The target is a bacterial protein of the glyoxalase/bleomycin resistance protein/dioxygenase family. Its site combines a short helical stretch and adjoining loops with neighbouring strands, and the binder is an antibody Fv.

Target sequence: MSVRTVTHLNFRGQARDALHFYRQALAGQLTLVSYGDAGQPGLAADPSHVIWGQVATDAGFHVMAYDVQADLPWNPGENAFFISLRCDSEDEARTLWNALGEGGTVREPMGPSPWSPLYGKLEDRFGVIWLIDVAVAYR

Starting binder: VH: QVQLVQSGAEVKKPGASVKVSCKASGYTFTFSVMNWVRQAPGQGLEWMGDIIDIIGLTQYDKKFQGRVTMTRDTSISTAYMELSRLRSDDTAVYYCARVSYVKGTNRLEDVWGQGTTVTVSS VL: DIQMTQSPSFLSASVGDRVTITCRASQGVRDYLAWYQQKPEKAPKRLIYAAKKLESGVPSRFSGSGSGTEFTLTISSLQPEDFATYYCQQYYYSPKTFGQGTKLEIK

Co-folded model of the target and the binder:
Amino acid sequence: MSVRTVTHLNFRGQARDALHFYRQALAGQLTLVSYGDAGQPGLAADPSHVIWGQVATDAGFHVMAYDVQADLPWNPGENAFFISLRCDSEDEARTLWNALGEGGTVREPMGPSPWSPLYGKLEDRFGVIWLIDVAVAYR
Amino acid sequence: QVQLVQSGAEVKKPGASVKVSCKASGYTFTFSVMNWVRQAPGQGLEWMGDIIDIIGLTQYDKKFQGRVTMTRDTSISTAYMELSRLRSDDTAVYYCARVSYVKGTNRLEDVWGQGTTVTVSS
Amino acid sequence: DIQMTQSPSFLSASVGDRVTITCRASQGVRDYLAWYQQKPEKAPKRLIYAAKKLESGVPSRFSGSGSGTEFTLTISSLQPEDFATYYCQQYYYSPKTFGQGTKLEIK
């Protein structure tokens, strides 16, 4: 199968700050295009809002984000979706946990779970919910 | 480097439709906006509309609303502009123009197709 | 719709001259103004966006200025390849209207 999945995070003005935060947290490559730079300044309340952006890492982390245009409704919802990060080691999981959790709220503290020796759930400062665990081989 | 190659010249009668294609050389998964601009003989440039590729959002000049449809097929890196109920004053060169993110930079590139001549005559 | 009026419509100049083309919008468009160059039988080429930002690969002799309703394209020292028709375009309001063009010819 050649299908690849990339998460699109929808904001209403916070996309730039969120993507900068994720770049720092994951040591990734950041790309941002504003509504103004795309030649679409009239579609957003503020032309400096993000029409498209992303953070990607060499290790395969990839999210896209944008600020929903002014004439569409936007509602982030409650518990509608979470993003799972499956790490190769406990050190990697703890590093991401500490970085993504800065300014956020712990929902489930890191500890053992039925599927991983180390698992936690946090809401970051932008309201995005991350599940972080250590990947285990199936046997 | 991206190149845009448009379909060939068309001769149409009043009342017919025309569909112009615009193919990007090499497909890349990136942000882009495709604009359509026309130029009547001896006249200036006239913006017709655009499509924001990743979300499929279209914007048309109201002058063409109801007669124009802009679409894309991302599987073959091709955009289309269809204009219906053609009139003699639709005789023009039709251009596609793409604004796209340049991988590895924070800048956007503006690239134009070669133009497609559409002649509407009885 | 926003009307874009260019001045002059026609301009004759010599190689080495400083050339100025003015574009006026019927309403304020902030700095969302682009300048295009078009040679005969060719597609337009964008030179400047956001009123004063040069496109990659455009010679530094081209510059843009202005905001709101009044904008200027300047060519500081005209070269033989600069003889063309120039268009401004506002892209703050839909539809994204062009000026009527300025034809720049060799004297």
């Amino acid at each position: 199968m050649s299908v690849r999945t990339v998460t699109h995070l929808n904001f209403r003005g916070q996309a730039r700050d969120a993507l900068h935060f994720y770049r720092q947290a994951l040591a990734g490559q950041l790309t941002l295009v504003s509504y103004g730079d795309a030649g679409q300044p009239g579609l957003a309340a503020d032309p400096s809002h993000v029409i498209w952006g992303q953070v990607a890492t060499d290790a395969g982390f990839h999210v896209m984000a944008y600020d929903v245009q002014a004439d569409l409704p936007w509602n982030p919802g409650e518990n509608a979706f979470f993003i799972s990060l499956r790490c190769d080691s406990e050190d990697e999981a703890r590093t991401l946990w500490n970085a993504l959790g800065e300014g956020g709220t712990v929902r489930e503290p890191m500890g053992p779970s039925p599927w991983s020796p180390l698992y936690g759930k946090l809401e970051d400062r932008f309201g995005v919910i991350w599940l972080i665990d250590v990947a285990v081989a199936y046997r | 480097q991206v190149q845009l190659v448009q379909s060939g010249a068309e001769v149409k009668k009043p009342g017919a439709s025309v569909k112009v294609s615009c193919k990007a050389s090499g497909y890349t998964f990136t942000f882009s906006v495709m604009n359509w601009v026309r130029q009547a003989p001896g006249q200036g440039l006239e913006w017709m509309g655009d499509i924001i590729d990743i979300i499929g959002l279209t914007q048309y000049d109201k002058k063409f609303q109801g007669r124009v449809t802009m679409t894309r097929d991302t599987s073959i890196s091709t955009a289309y502009m269809e204009l219906s109920r053609l009139r003699s004053d639709d005789t023009a060169v039709y251009y596609c123009a793409r604004v796209s993110y340049v991988k590895g930079t924070n800048r956007l590139e503006d690239v134009w197709g070669q133009g497609t001549t559409v002649t509407v005559s009885s | 719709d926003i009307q874009m009026t260019q001045s002059p419509s026609f301009l004759s100049a010599s190689v080495g001259d400083r050339v100025t083309i003015t574009c006026r919008a019927s309403q304020g468009v902030r700095d969302y103004l682009a300048w295009y160059q078009q040679k005969p039988e060719k597609a337009p080429k964008r030179l400047i966006y956001a009123a004063k930002k040069l496109e990659s690969g455009v010679p530094s002799r081209f510059s843009g200025s202005g905001s709101g309703t009044e904008f200027t394209l300047t060519i500081s020292s005209l070269q033989p390849e600069d003889f063309a028709t120039y268009y401004c375009q506002q892209y703050y309001y839909s539809p994204k209207t062009f000026g009527q063009g300025t034809k720049l010819e060799i004297k």

Numbering is sequential along each chain. The site centres on target G36 through L43, beside strand residues T31, V33, I51 and W52. All structures and binding effects are computed from modelled complexes, not measured. Each trial edits the best design so far, called the reference.

## Trial 1

The edits are heavy-chain V99→L + light-chain Y32→F. The valine has no stable target contact, while the tyrosine rests against target G36, P41 and P47. With this pair, the binder is expected to bind more tightly, and both edits are carried forward.

Heavy-chain L99 now reaches target A38, and light-chain F32 keeps both prolines but loses target G36. The longer leucine plausibly fills a small nonpolar gap, although neither edit is tested alone.

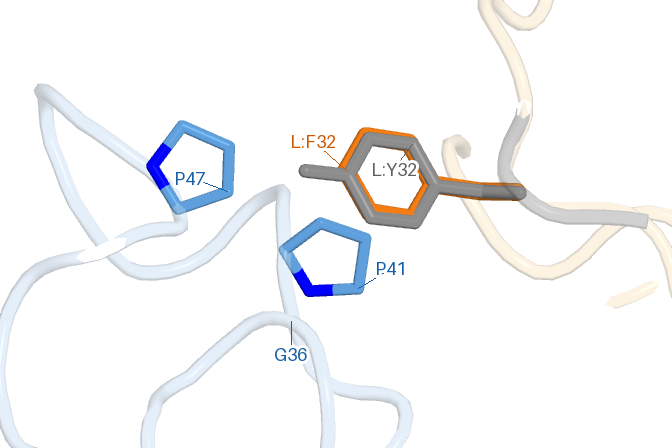
Light-chain Y32→F beside target G36, P41 and P47, with the old side chain gray, the new one orange and target residues blue. In every panel, a dashed line is a polar contact in that particular model; the discussion ignores those that don't recur across predictions.

## Trial 2

Heavy-chain F31→V + light-chain F32→W changes two aromatic residues. The first contacts target V33, A38, I51 and W52, and the second target P41 and P47. Once these edits are introduced, the predicted interaction weakens sharply, and the reference stands.

The variant cannot be placed reliably on the target. Valine may underfill the hydrophobic patch, tryptophan may crowd the prolines, or both.

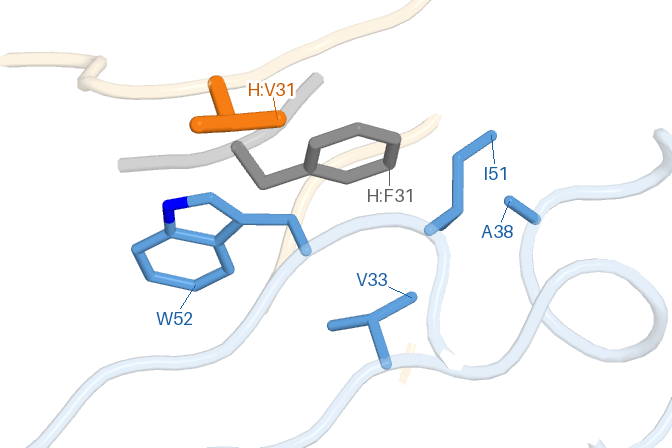
Heavy-chain F31→V, overlaid on the reference pose, with target V33, A38, I51 and W52.

## Trial 3

Light-chain F32→Y + Y91→E alters two rings that share target P41, with the first also touching target P47 and the second target G39. This variant is predicted to be far looser than the reference and is dropped.

Its binding geometry is uncertain. Because the starting design accommodates light-chain Y32, suspicion falls on the glutamate, which would put a charge against a largely nonpolar surface.

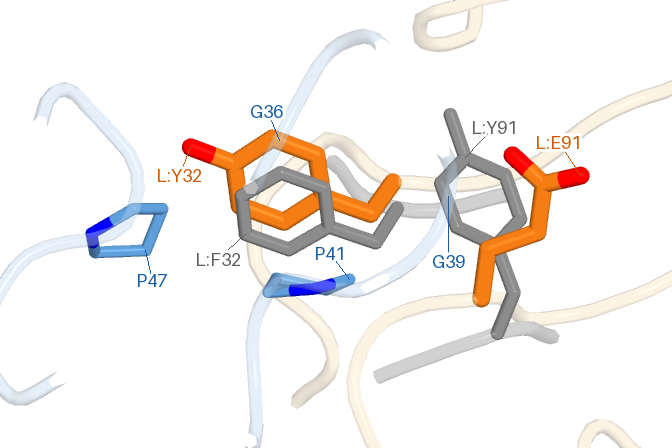
Light-chain F32→Y + Y91→E, overlaid on the reference pose, with target G36, G39, P41 and P47.

## Trial 4

This trial combines heavy-chain V33→F + I55→M + L99→K with light-chain Y91→N. In order, the old residues graze target A38 and Q40, contact target Y66, contact target A38, and cover target G39 and P41. The combination seems to hurt modelled binding badly and is set aside.

No dependable complex emerges. Burying a lysine or removing the ring from target P41 could be costly, but the effects cannot be separated.

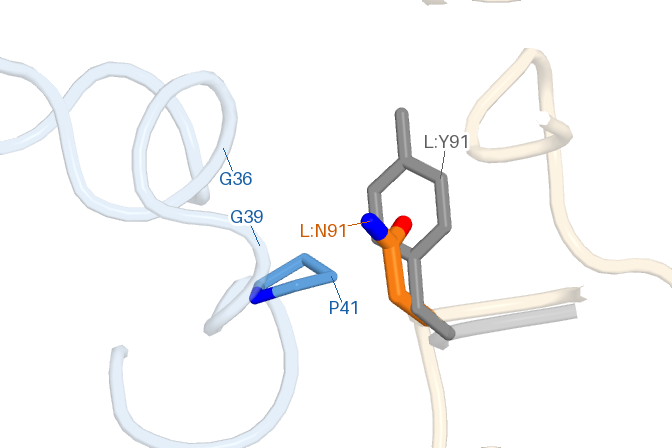
Light-chain Y91→N, overlaid on the reference pose, with target G36, G39 and P41.

## Trial 5

The edits are light-chain R30→V + K96→D. The arginine only brushes target P47, whereas the lysine hydrogen-bonds to target Q40 and the backbone of target G39. The variant is computed to bind much less tightly than the reference, which is retained.

The new contacts are unresolved. Aspartate is shorter than lysine and cannot donate a hydrogen bond to a backbone carbonyl, so the loss of that polar anchor is a likely contributor.

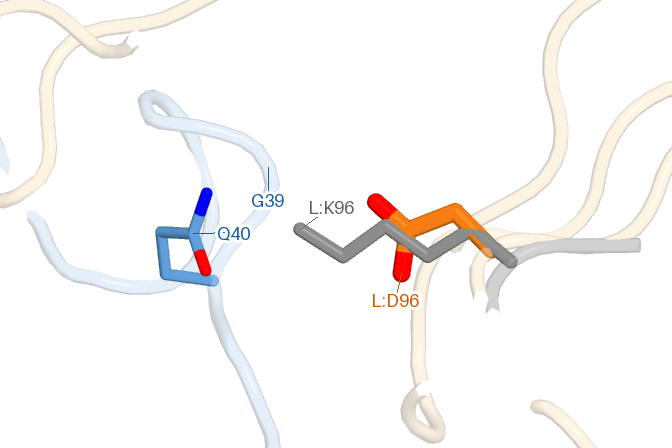
Light-chain K96→D, overlaid on the reference pose, with target G39 and Q40.

## Trial 6

In heavy-chain I54→V + G104→E + N106→G + D110→L, only the isoleucine has a steady partner, target W52. Relative to the reference, these edits improve predicted binding, and all are kept.

Heavy-chain V54 still meets target W52, and the unedited heavy-chain I55 gains contact with target I51. The other new residues, all in CDR-H3, make no steady target contact. A smaller side chain may let CDR-H2 settle closer, but indirect effects of CDR-H3 are also possible.

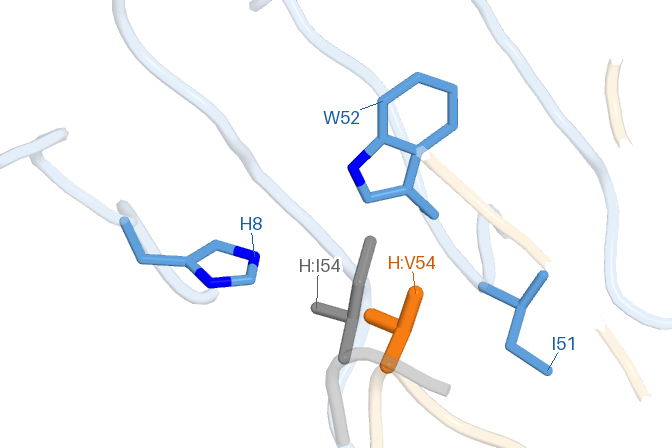
Heavy-chain I54→V with target H8, I51 and W52.

## Trial 7

The edits are heavy-chain I55→S + light-chain F32→V. The isoleucine lies against target I51, Y66 and Q69, and the phenylalanine against target P41 and P47. With these edits, the binder is expected to bind far less tightly, so neither is kept.

The modelled placement is unreliable. Both replacements are smaller and probably remove nonpolar packing from separate parts of the site.

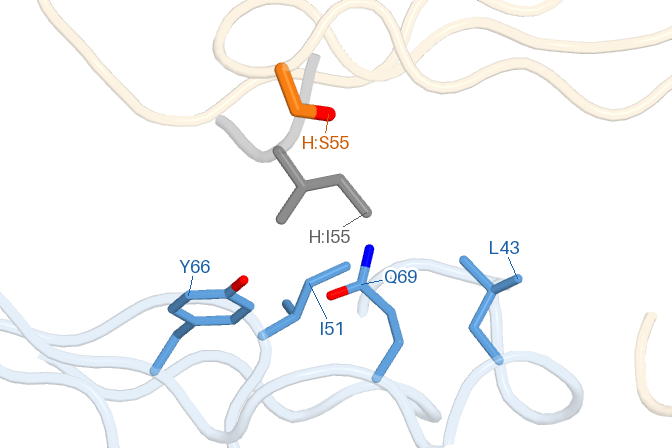
Heavy-chain I55→S with target L43, I51, Y66 and Q69.

## Trial 8

Heavy-chain V54→L + L99→Y + L108→W accompanies light-chain K96→S. Heavy-chain V54 touches target W52, the two leucines cover target V33, D37 and A38, and the lysine hydrogen-bonds to target G39 and Q40. Once the edits are made, the computed interaction weakens greatly, leaving the reference unchanged.

No trustworthy arrangement is found. The larger rings may crowd the target helix, and serine is probably too short to replace the lysine's bonds.

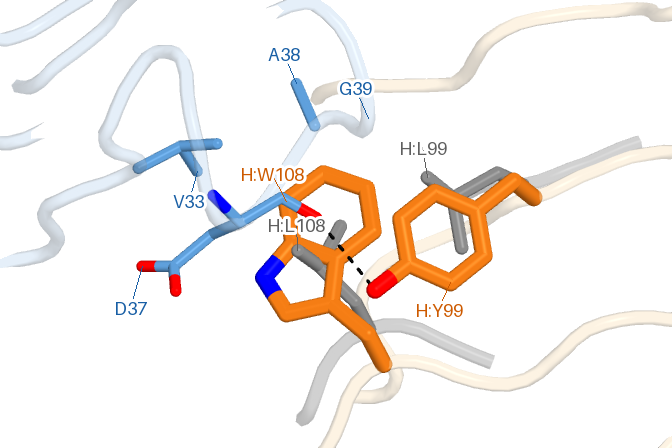
Heavy-chain L108→W + L99→Y with target V33, D37, A38 and G39.

## Trial 9

Heavy-chain V33→Y joins light-chain F32→G + Y91→R + Y92→A. The valine lightly touches target A38 and Q40, while the three light-chain rings gather around target P41. The variant is predicted to be much looser than the reference and is discarded.

Its contacts cannot be assigned. Removing the aromatic cluster around the proline is a plausible cause, though the added heavy-chain bulk may contribute.

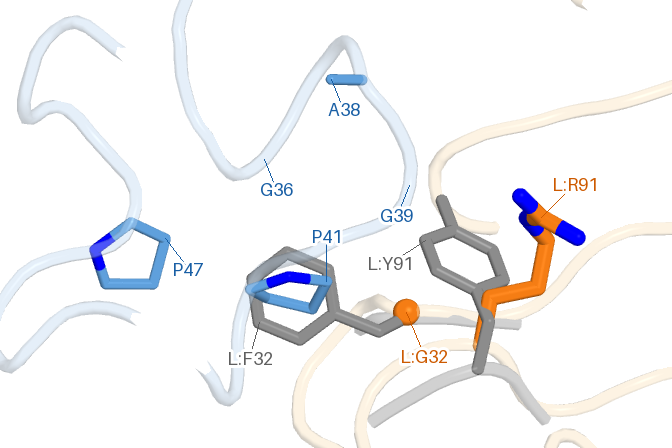
Light-chain Y91→R + F32→G, overlaid on the reference pose, with target G36, A38, G39, P41 and P47.

## Trial 10

Heavy-chain V54→W + L108→N replaces a valine on target W52 and a leucine on target V33 and D37. The pair seems to hurt predicted binding and is not adopted.

The tryptophan retains target W52 and adds target H8 and Y66, while the asparagine keeps only target V33. Extra contacts thus need not mean a better interface: the ring may fit awkwardly, or losing the leucine's nonpolar surface may outweigh any gain.

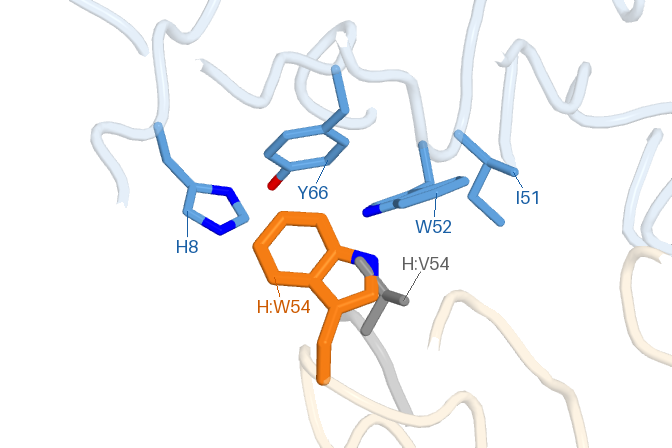
Heavy-chain V54→W with target H8, I51, W52 and Y66.

## Trial 11

The edits are heavy-chain L57→T + L108→P with light-chain F32→D. The first leucine contacts target L43, the second target V33 and D37, and the phenylalanine target P41 and P47. This variant is modelled to bind far less tightly than the reference, which stays.

No clear binding mode appears. Each edit could reduce hydrophobic packing, and proline may also distort CDR-H3.

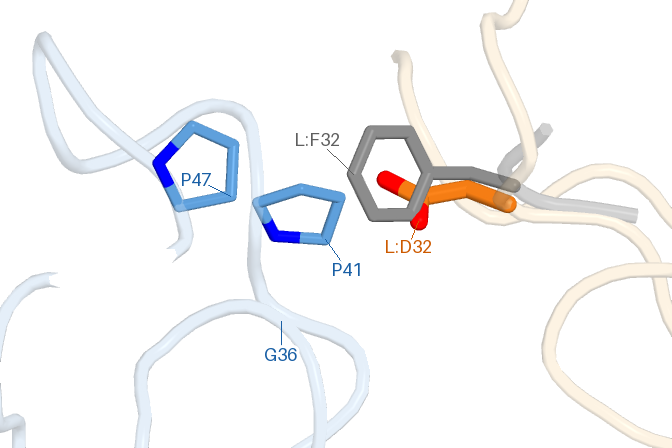
Light-chain F32→D, overlaid on the reference pose, with target G36, P41 and P47.

## Trial 12

In heavy-chain T30→E + G56→D + S100→F, the threonine touches target W52, and the others have no persistent target contact. The predicted effect is to improve binding, and the variant becomes the reference.

Heavy-chain E30 keeps target W52, and the other two gain no steady partner. The contacts do not explain the improvement.

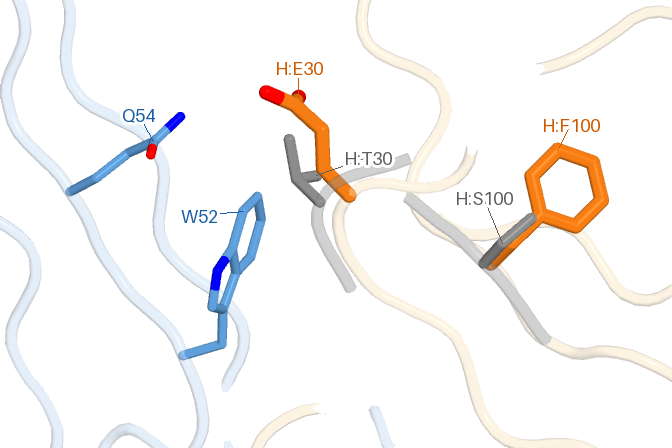
Heavy-chain T30→E + S100→F with target W52 and Q54.

## Trial 13

The edits are heavy-chain Y101→F + light-chain E55→D. The tyrosine sits against target T31 and W52, and the glutamate has no steady target partner. With both edits, the binder is expected to bind about as tightly, and the reference is retained.

Heavy-chain F101 keeps those contacts and adds target V33, while light-chain D55 gains none. The ring therefore appears to matter more than its hydroxyl.

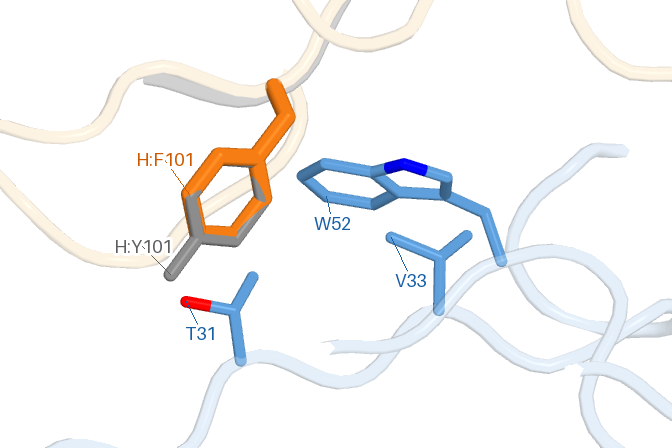
Heavy-chain Y101→F with target T31, V33 and W52.

## Trial 14

Heavy-chain V54→I + F100→S + L108→F comes with light-chain K53→N. The valine contacts target W52 and the leucine target V33 and D37, while the others lack stable contacts. Once these edits are introduced, the predicted interaction weakens, and none is kept.

Heavy-chain I54 retains target W52, heavy-chain F108 adds target A38, and heavy-chain E30 gains a hydrogen bond to target Q54. Meanwhile, heavy-chain Y101 trades target W52 for target V33. A shift in CDR-H3 could underlie the loss, but so could reversing two previously accepted edits.

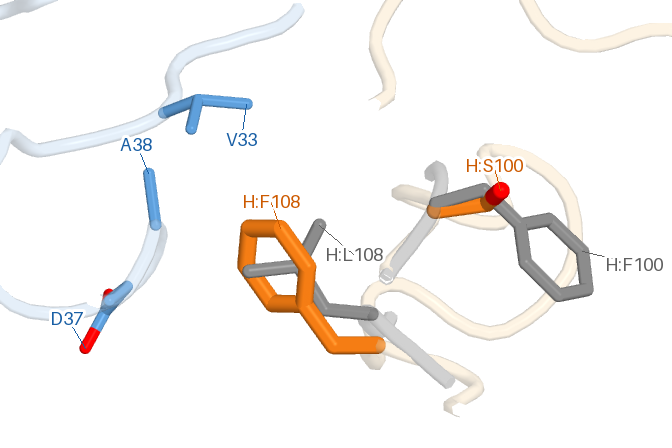
Heavy-chain L108→F + F100→S with target V33, D37 and A38.

## Resulting design

The best design comes from trial 12 and is predicted to bind far better than the start, with a confidently modelled interface. It carries heavy-chain T30→E + I54→V + G56→D + V99→L + S100→F + G104→E + N106→G + D110→L and light-chain Y32→F.

Final binder: VH: QVQLVQSGAEVKKPGASVKVSCKASGYTFEFSVMNWVRQAPGQGLEWMGDIIDVIDLTQYDKKFQGRVTMTRDTSISTAYMELSRLRSDDTAVYYCARLFYVKETGRLELVWGQGTTVTVSS VL: DIQMTQSPSFLSASVGDRVTITCRASQGVRDFLAWYQQKPEKAPKRLIYAAKKLESGVPSRFSGSGSGTEFTLTISSLQPEDFATYYCQQYYYSPKTFGQGTKLEIK

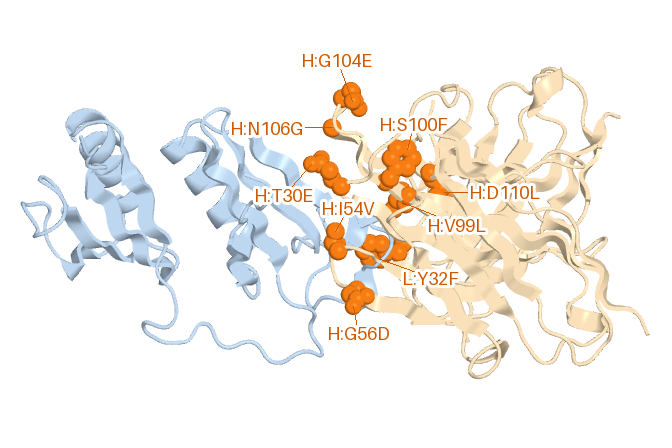
The final complex, with the target pale blue, the binder pale orange and side chains that differ from the start as orange spheres.

Although edits are only tested in groups, the predictions favor hydrophobic packing around a polar anchor. Aromatic light-chain F32, Y91 and Y92 surround target P41. On the strands, heavy-chain F31 and either tyrosine or phenylalanine at heavy-chain 101 meet target W52, supported by aliphatic heavy-chain V54 and I55. Heavy-chain leucines 57, 99 and 108 cover target L43, A38 and the V33/D37 patch, respectively. The anchor is target Q40, hydrogen-bonded by heavy-chain D50 and Q59, both untested, and by light-chain K96, which also bonds to the target G39 backbone.

The predictions disfavor combinations that replace the contacting rings with small or charged residues, shorten light-chain K96, or exchange the contacting aliphatic residues for polar or bulky aromatic ones.